# Side-chain changes in a minibinder against a thioesterase domain-containing protein

The starting design is a 77-residue minibinder that lays two helices against its target, a thioesterase domain-containing protein.

Target sequence: MIEHTRTYSWTDPEFDPEKIKHLSGLEYLQAIARGEMPAAPIAATLGMETPRLEDVQEGRVVFRLKPQNFQYNPIGSVHGGVYARLLDSAVACAIQSTLPAGAMYTTLELKVNYIRPLIAGGPEVQAIGEVVHVTRQTGVAEGRIVDEQGRIYAHATTTCLIMRPPRH

Starting binder sequence: SEEEMKEMIEDIRENLASVMAFFRANVAQGATGAKYYAHLLLDTIILFMKFFGVDNQELKDIIKANRKEIDSVPDDN

Folding the sequences together gives this model.
């Protein structure tokens, strides 16, 4: 029996409404990408990369993951919960990246279709979230987990409720 | 301004309607946890109202009625 060890670190979540209230969703995500705001601690736990600045665009956000065995289910492939966490971040952040400062959102539903297993030692994958449509009250986005060869590992759709500050 | 507040109240009213439409759909599909999540969505809307200083009796009454409808549905089995 071979025992594996992994060391990782995280920063406690910091919520400062005055700091965040004046950032658009895109600016907030860009601040995380530049290291000016902490990512959620769960990302470190699961081995998700902090998004790069190039991975954050209005209406499109990418999260990267290298498949590793600490992410495994008992049968020896990456746990479906890891796919769902990766896709949830990608699709929700895609919607968030279109929202003005002061807007809030919450997920109404997330559906994940699992297509191919992720195995440790395989290629790095990207969870790509893209907005389908954003109205005043709802955001719809879809996402997929793909590798550099274009293989699809999962697909997701999400609907989010949007709460907006007054227009100027 | 008074006009901005009216806009927020109307937007929140529409958000509340959306939560209930979502709740009813989930109940019809037999989704586990529909009651818990609907209450969480209402709590989130209340947080938004507090954040922007929205104090409106009609919205409070709608939320109260919505919670009663949610609570009237049998718990998950």
């Amino acid at each position: 029996m071979i025992e594996h060890t992994r060391t990782y670190s995280w920063t406690d979540p910091e919520f400062d409404p005055e700091k965040i209230k004046h950032l658009s969703g895109l600016e907030y995500l860009q601040a995380i990408a530049r290291g000016e705001m902490p990512a959620a601690p769960i990302a470190a736990t699961l081995g998700m990369e902090t998004p790069r600045l190039e991975d954050v665009q209005e209406g499109r956000v990418v999260f990267r993951l290298k498949p590793q065995n600490f992410q495994y289910n008992p049968i020896g492939s990456v746990h479906g919960g890891v796919y769902a966490r990766l896709l949830d971040s990608a699709v929700a952040c895609a919607i968030q990246s279109t929202l003005p400062a002061g807007a809030m959102y919450t997920t109404l539903e997330l559906k994940v279709n699992y297509i191919r297993p992720l195995i440790a030692g395989g290629p790095e994958v990207q969870a790509i979230g893209e907005v389908v449509h954003v109205t005043r009250q709802t955001g719809v986005a879809e996402g997929r987990i793909v590798d550099e060869q274009g293989r699809i590992y999962a697909h997701a759709t999400t609907t989010c409720l949007i709460m907006r500050p007054p227009r100027h | 301004s008074e006009e901005e507040m009216k806009e927020m109240i109307e937007d929140i009213r529409e958000n509340l309607a959306s939560v209930m439409a979502f709740f009813r759909a989930n109940v019809a599909q037999g989704a586990t946890g529909a009651k818990y999540y609907a209450h969480l969505l209402l709590d989130t809307i209340i947080l938004f109202m507090k954040f922007f200083g929205v104090d409106n009796q009609e919205l409070k009454d709608i939320i109260k009625a919505n919670r009663k409808e949610i609570d009237s549905v049998p718990d998950d089995n």

The binder's first helix runs from target Pro166 and Arg167, past Arg136 and Gln137, to the strand bearing Leu108. Its second helix crosses target strand residues including Thr106, Met104 and Met163, and reaches Pro17 and Lys21.

All structures and binding outcomes here are computed rather than measured. Each mutant of the binder is compared with the parent sequence, meaning the best design up to that point.

## 1. Val19Leu + Phe51Glu

Binder Val19, in helix 1, grazes target Leu161, while binder Phe51, in helix 2, rests against target Pro17 and Lys21. The prediction is that the pair weakens binding, so the parent sequence stays.

The mutant cannot be placed reliably on the target. Putting a charge where a ring covered nonpolar atoms may be costly, but neither change is tested alone.

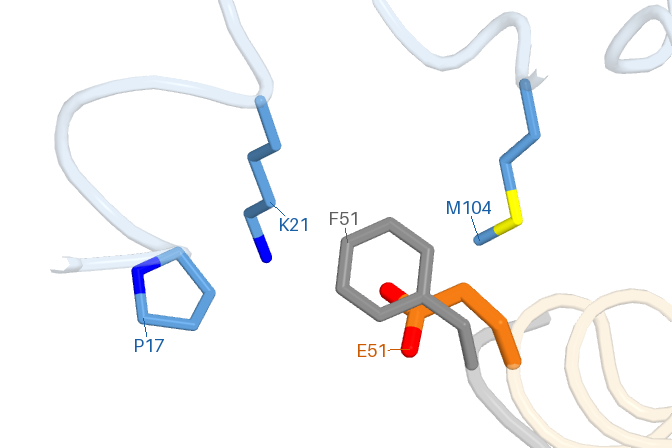
Phe51Glu, with the old side chain in gray, the new one in orange, and target Pro17, Lys21 and Met104 in blue. These views use one predicted model apiece and draw its polar contacts as dashes; the discussion ignores those that don't recur across predictions.

## 2. Glu4Asp + Leu40Lys

Binder Glu4, early in helix 1, touches target Pro166. Binder Leu40, in helix 2, has no lasting target contact. For this pair, predicted binding is higher, and both changes are carried forward.

The aspartate touches target Pro166 and His168, the lysine stays off the interface, and binder Asp11 loses its hydrogen bond to target Gln137. These contacts do not clearly explain the gain.

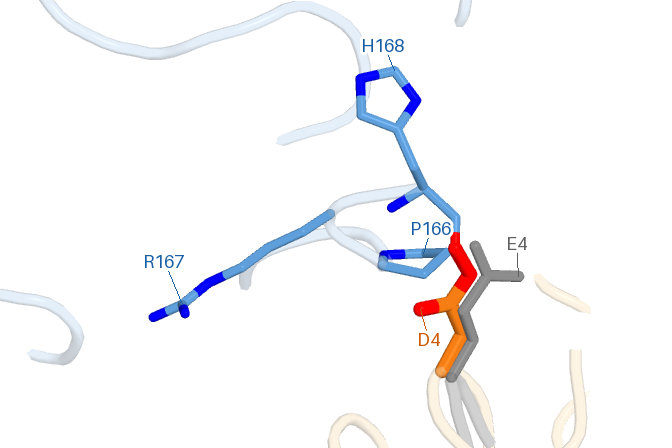
Glu4Asp beside target Pro166, Arg167 and His168.

## 3. Glu7Phe + Asn15Asp

In helix 1, binder Glu7 forms salt bridges with target Arg136 and Arg167. Binder Asn15 touches target Leu161 and hydrogen-bonds to the backbone of Ile162. Introducing both changes decreases predicted affinity, and neither is kept.

No dependable bound structure emerges. Phenylalanine cannot form salt bridges, and charged aspartate lacks asparagine's side-chain hydrogen-bond donor, so either could contribute.

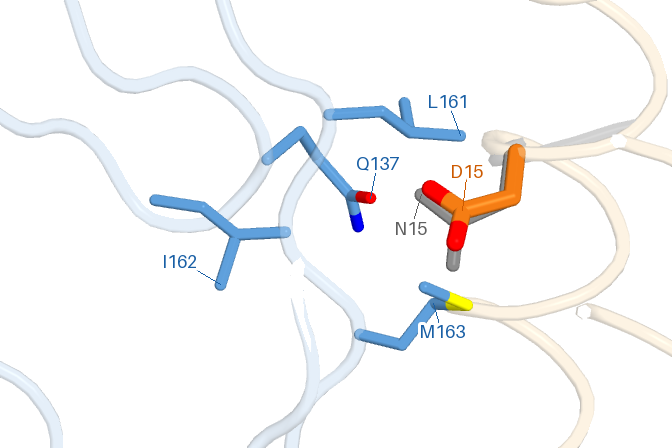
Asn15Asp, laid onto the parent sequence's pose, with target Gln137, Leu161, Ile162 and Met163.

## 4. Met8Leu + Phe51Leu

Binder Met8, in helix 1, lies against target Pro166, and binder Phe51 now touches target Pro17 and Met104. Owing to these changes, the complex is predicted to strengthen, and both join the parent sequence.

Binder Leu8 still meets target Pro166. Binder Leu51 touches target Pro17 and hydrogen-bonds through its backbone to target Lys21. Leucine is nonpolar and favors helices, which may suit both sites, though the credit cannot be divided.

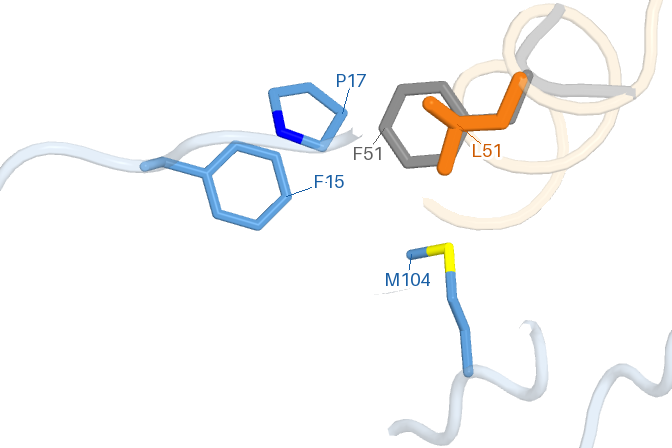
Phe51Leu with target Phe15, Pro17 and Met104.

## 5. Leu41Ala

Binder Leu41, in helix 2, presses against target Thr106 and Leu108. Leu41Ala greatly improves predicted binding and is kept.

Alanine only brushes those residues, but the surrounding contacts shift. Binder Phe22 reaches target Thr159, and binder Asn26 hydrogen-bonds to the backbone of target Leu108. Binder Tyr37 trades its hydrogen bond to the backbone of target Thr107 for contact with Glu109. Leucine probably acts as a wedge whose removal lets the helices settle onto the strands.

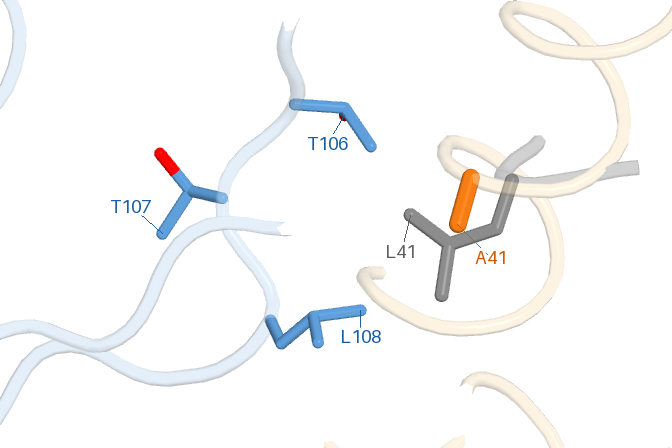
Leu41Ala facing target Thr106, Thr107 and Leu108.

## 6. Tyr37Met

Binder Tyr37, in helix 2, spans target Thr107, Leu108 and Glu109. The expectation is that Tyr37Met weakens binding, so tyrosine stays.

Methionine touches target Thr107 and Leu108 but misses Glu109. A narrow, flexible chain probably covers this strand less well than a broad ring.

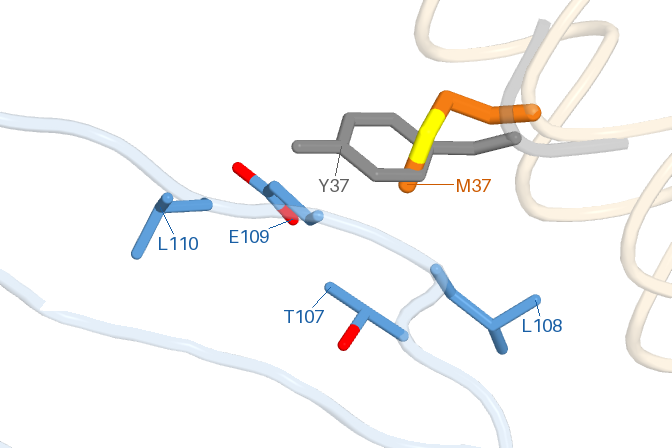
Tyr37Met along target Thr107, Leu108, Glu109 and Leu110.

## 7. Glu7His + Leu51Met

Besides forming its salt bridges, binder Glu7 touches target Pro166 and Arg167 and hydrogen-bonds to the latter's backbone. Binder Leu51 meets target Pro17, Ile20 and Lys21. For this pair, predicted binding is about steady, and the parent sequence stands.

Histidine makes no persistent contact, while methionine keeps leucine's partners and adds target Met104. Either a loss and a gain cancel, or the salt bridges contribute little.

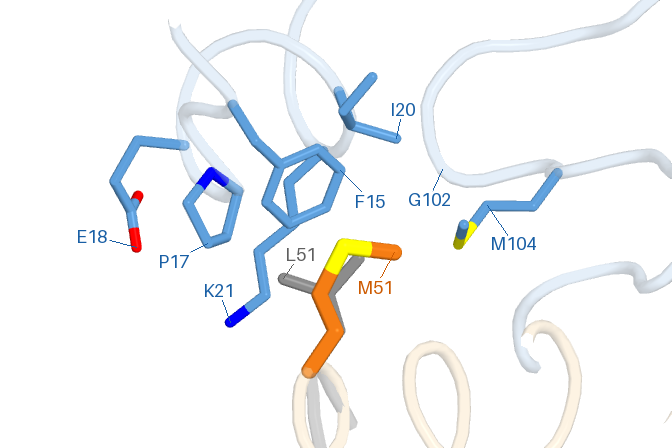
Leu51Met among target residues including Pro17, Ile20, Lys21 and Met104.

## 8. Tyr37Thr

The parent sequence still has Tyr37 lying along target Thr107, Leu108 and Glu109. Introducing Tyr37Thr decreases computed affinity, and the change is dropped.

Threonine reaches only target Leu108, and binder Asn26 loses its hydrogen bond to that residue's backbone. As with methionine, reduced coverage of the strand is the likely cost.

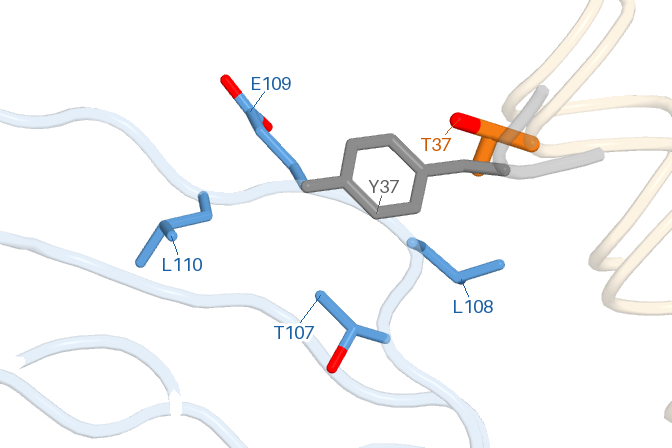
Tyr37Thr along target Thr107, Leu108, Glu109 and Leu110.

## 9. Ile45Leu

Binder Ile45, in helix 2, sits on target Leu161 and Met163. With Ile45Leu, the modelled complex holds about as well as before, so isoleucine remains.

Leucine touches the same residues. This nonpolar patch apparently accepts either branching pattern in a side chain of this size.

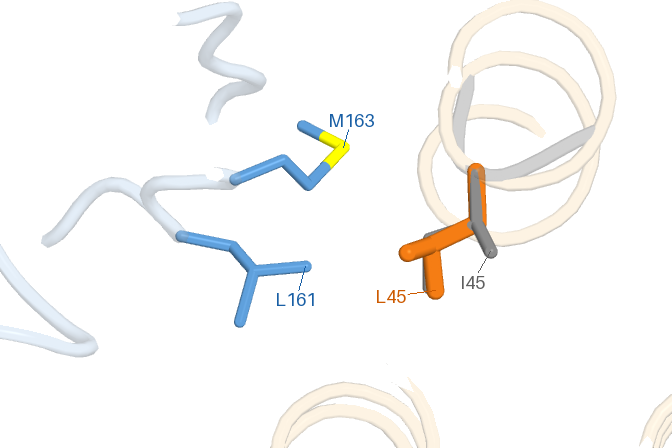
Ile45Leu against target Leu161 and Met163.

## 10. Phe22Tyr + Ile45Leu

Binder Phe22, in helix 1, contacts target Leu108, Thr138 and Thr159, and binder Ile45 contacts target Leu161 and Met163. The pair has essentially no effect on predicted binding and is not adopted.

Tyrosine keeps target Leu108 and Thr159 but loses Thr138, and leucine again preserves its position's contacts. Since Ile45Leu alone is neutral, the added hydroxyl seems to be tolerated without helping.

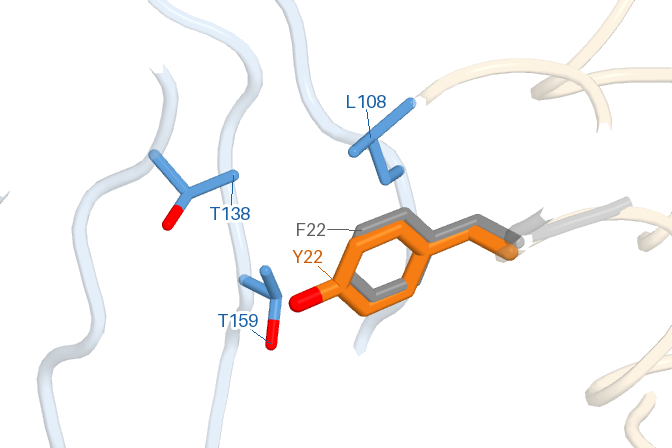
Phe22Tyr with target Leu108, Thr138 and Thr159.

## 11. Asn15Glu + Tyr37His

Binder Asn15 touches target Leu161 and hydrogen-bonds to Gln137 and the backbone of Ile162. Binder Tyr37 covers target Thr107 through Glu109. The prediction is that these changes weaken binding severely, and both are discarded.

Glutamate keeps the bond to target Gln137 and reaches Met163, but loses the bond to Ile162. Histidine bonds to the backbone of target Thr107 but misses Glu109. Elsewhere, binder Phe52 leaves target Pro166. Losing the amide donor and shrinking the ring may both hurt.

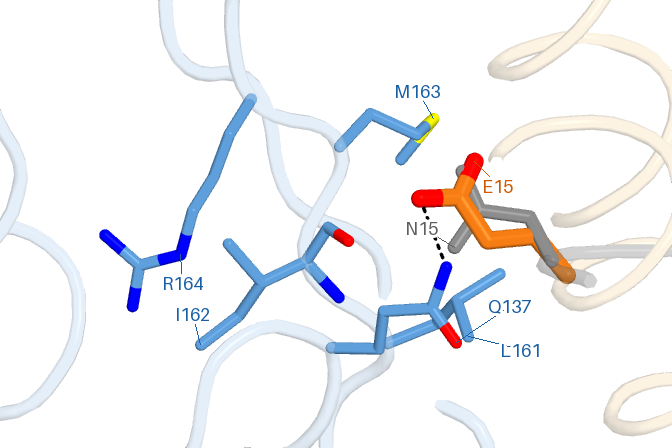
Asn15Glu with target Gln137 and Leu161 through Arg164.

## 12. Asn15Asp + Phe48Arg

Binder Asn15 bonds to target Gln137 and Ile162, while binder Phe48, in helix 2, nestles against target Met104, Met163 and Arg164. For this pair, predicted binding is much lower, and the parent sequence is retained.

The mutant has no trustworthy placement from which to read contacts. Arginine would bring a positive charge to the target's methionines, close to its Arg164, and aspartate again removes a donor. Either could be responsible.

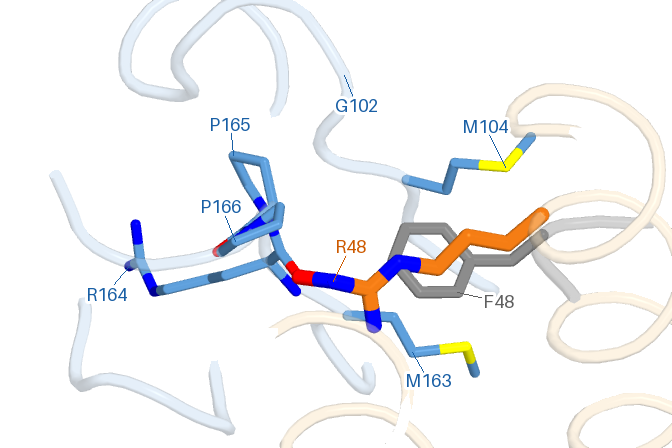
Phe48Arg among target residues including Met104, Met163 and Arg164.

## 13. Val19Trp + Ile45Phe

Binder Val19 lightly touches target Leu161, and binder Ile45 rests on target Leu161 and Met163. Introducing both aromatic residues sharply decreases predicted affinity, so neither is kept.

Tryptophan reaches target Thr107 and Leu108, and phenylalanine keeps isoleucine's partners. However, binder Glu7 loses its hold on target Arg136, Pro166 and the backbone of Arg167. The combined bulk may lever the binder out of position, despite the added local contacts.

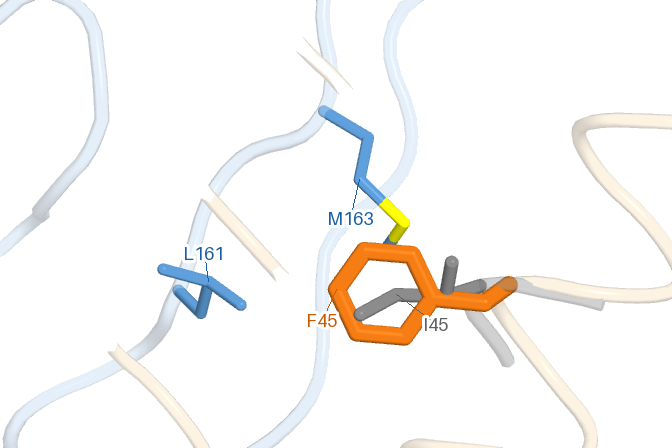
Ile45Phe against target Leu161 and Met163.

## 14. Ser18Ile

Binder Ser18, in helix 1, only skims target Leu161. Owing to Ser18Ile, the complex is expected to strengthen, and this mutant becomes the parent sequence.

Isoleucine fits against target Gln137, Thr138 and Leu161, and binder Phe22 gains contact with target Glu109. The larger, nonpolar side chain probably fills space that serine leaves empty.

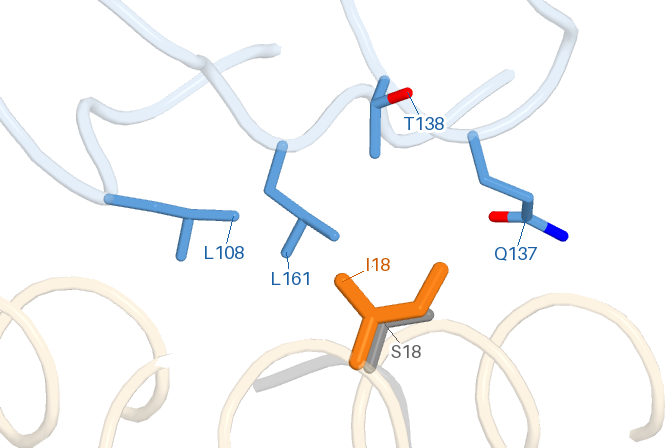
Ser18Ile with target Leu108, Gln137, Thr138 and Leu161.

## 15. Glu7Leu + Leu47Arg

Binder Glu7 pairs with target Arg136 and Arg167 and touches Pro166. Binder Leu47, in helix 2, lies against target Phe15 and Met104. Together the changes have little effect on predicted binding and are not carried forward.

The new leucine finds no regular partner, and the arginine just grazes target Met104. Giving up these contacts at little apparent cost suggests that both positions are peripheral.

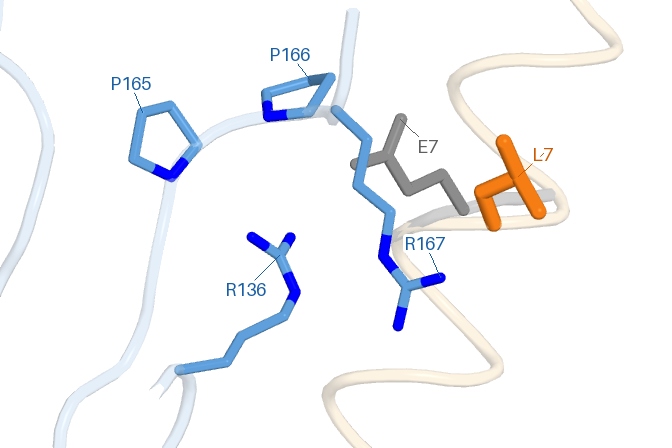
Glu7Leu near target Arg136, Pro165, Pro166 and Arg167.

## 16. Phe48Ser

Binder Phe48 covers target Met104, Met163 and Arg164. The expectation is that Phe48Ser weakens binding, so phenylalanine stays.

Serine retains only target Met163. Binder Leu51 picks up target Met104, but binder Asp4 and Glu7 lose contact with target Pro166. A small polar side chain probably leaves the methionine patch poorly covered.

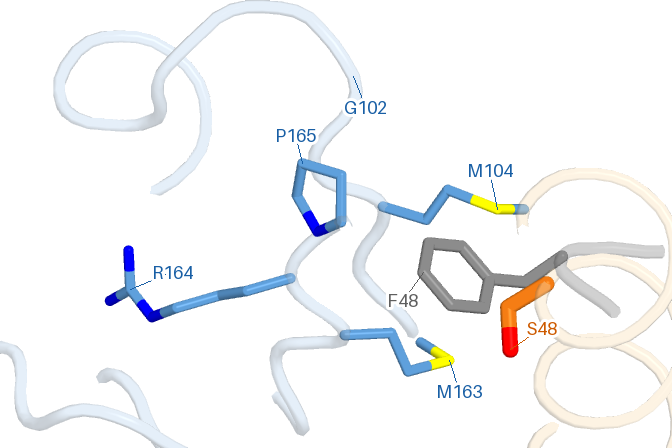
Phe48Ser among target residues including Met104, Met163 and Arg164.

## The best design and what the target wants

The best design is mutant 14, which carries Glu4Asp + Met8Leu + Ser18Ile + Leu40Lys + Leu41Ala + Phe51Leu. It is predicted to bind far better than the starting design, and its interface is modelled with confidence.

Final binder sequence: SEEDMKELIEDIRENLAIVMAFFRANVAQGATGAKYYAHKALDTIILFMKLFGVDNQELKDIIKANRKEIDSVPDDN

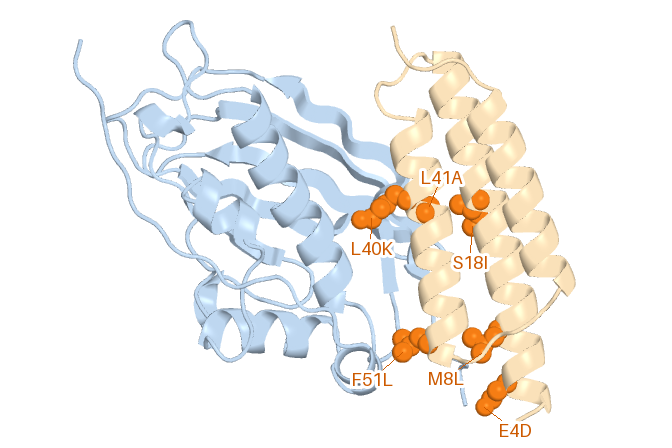
The whole final complex, with the target in pale blue, the binder in pale orange, and side chains that differ from the start as orange spheres.

The predictions favor a close, largely nonpolar fit over the target's strands. On the binder, that means a small residue at position 41, opposite target Thr106 and Leu108, and a larger nonpolar one at position 18, beside target Thr138 and Leu161. They also favor rings at binder Tyr37, along target Thr107 to Glu109, and at binder Phe48, over target Met104 and Met163.

Binder position 22 accepts phenylalanine or tyrosine, and position 45 isoleucine or leucine. Leucines suit positions 8 and 51, at least together. Binder Asn15 and Asn26 supply hydrogen bonds to the target backbone, while positions 7 and 47 appear forgiving.

The predictions argue against replacing the rings at binder positions 37 and 48 with smaller side chains. With less certainty, because these changes come only in pairs, they also disfavor acidic residues at 15 or 51, arginine at 48, and bulky aromatics at 19 and 45 together.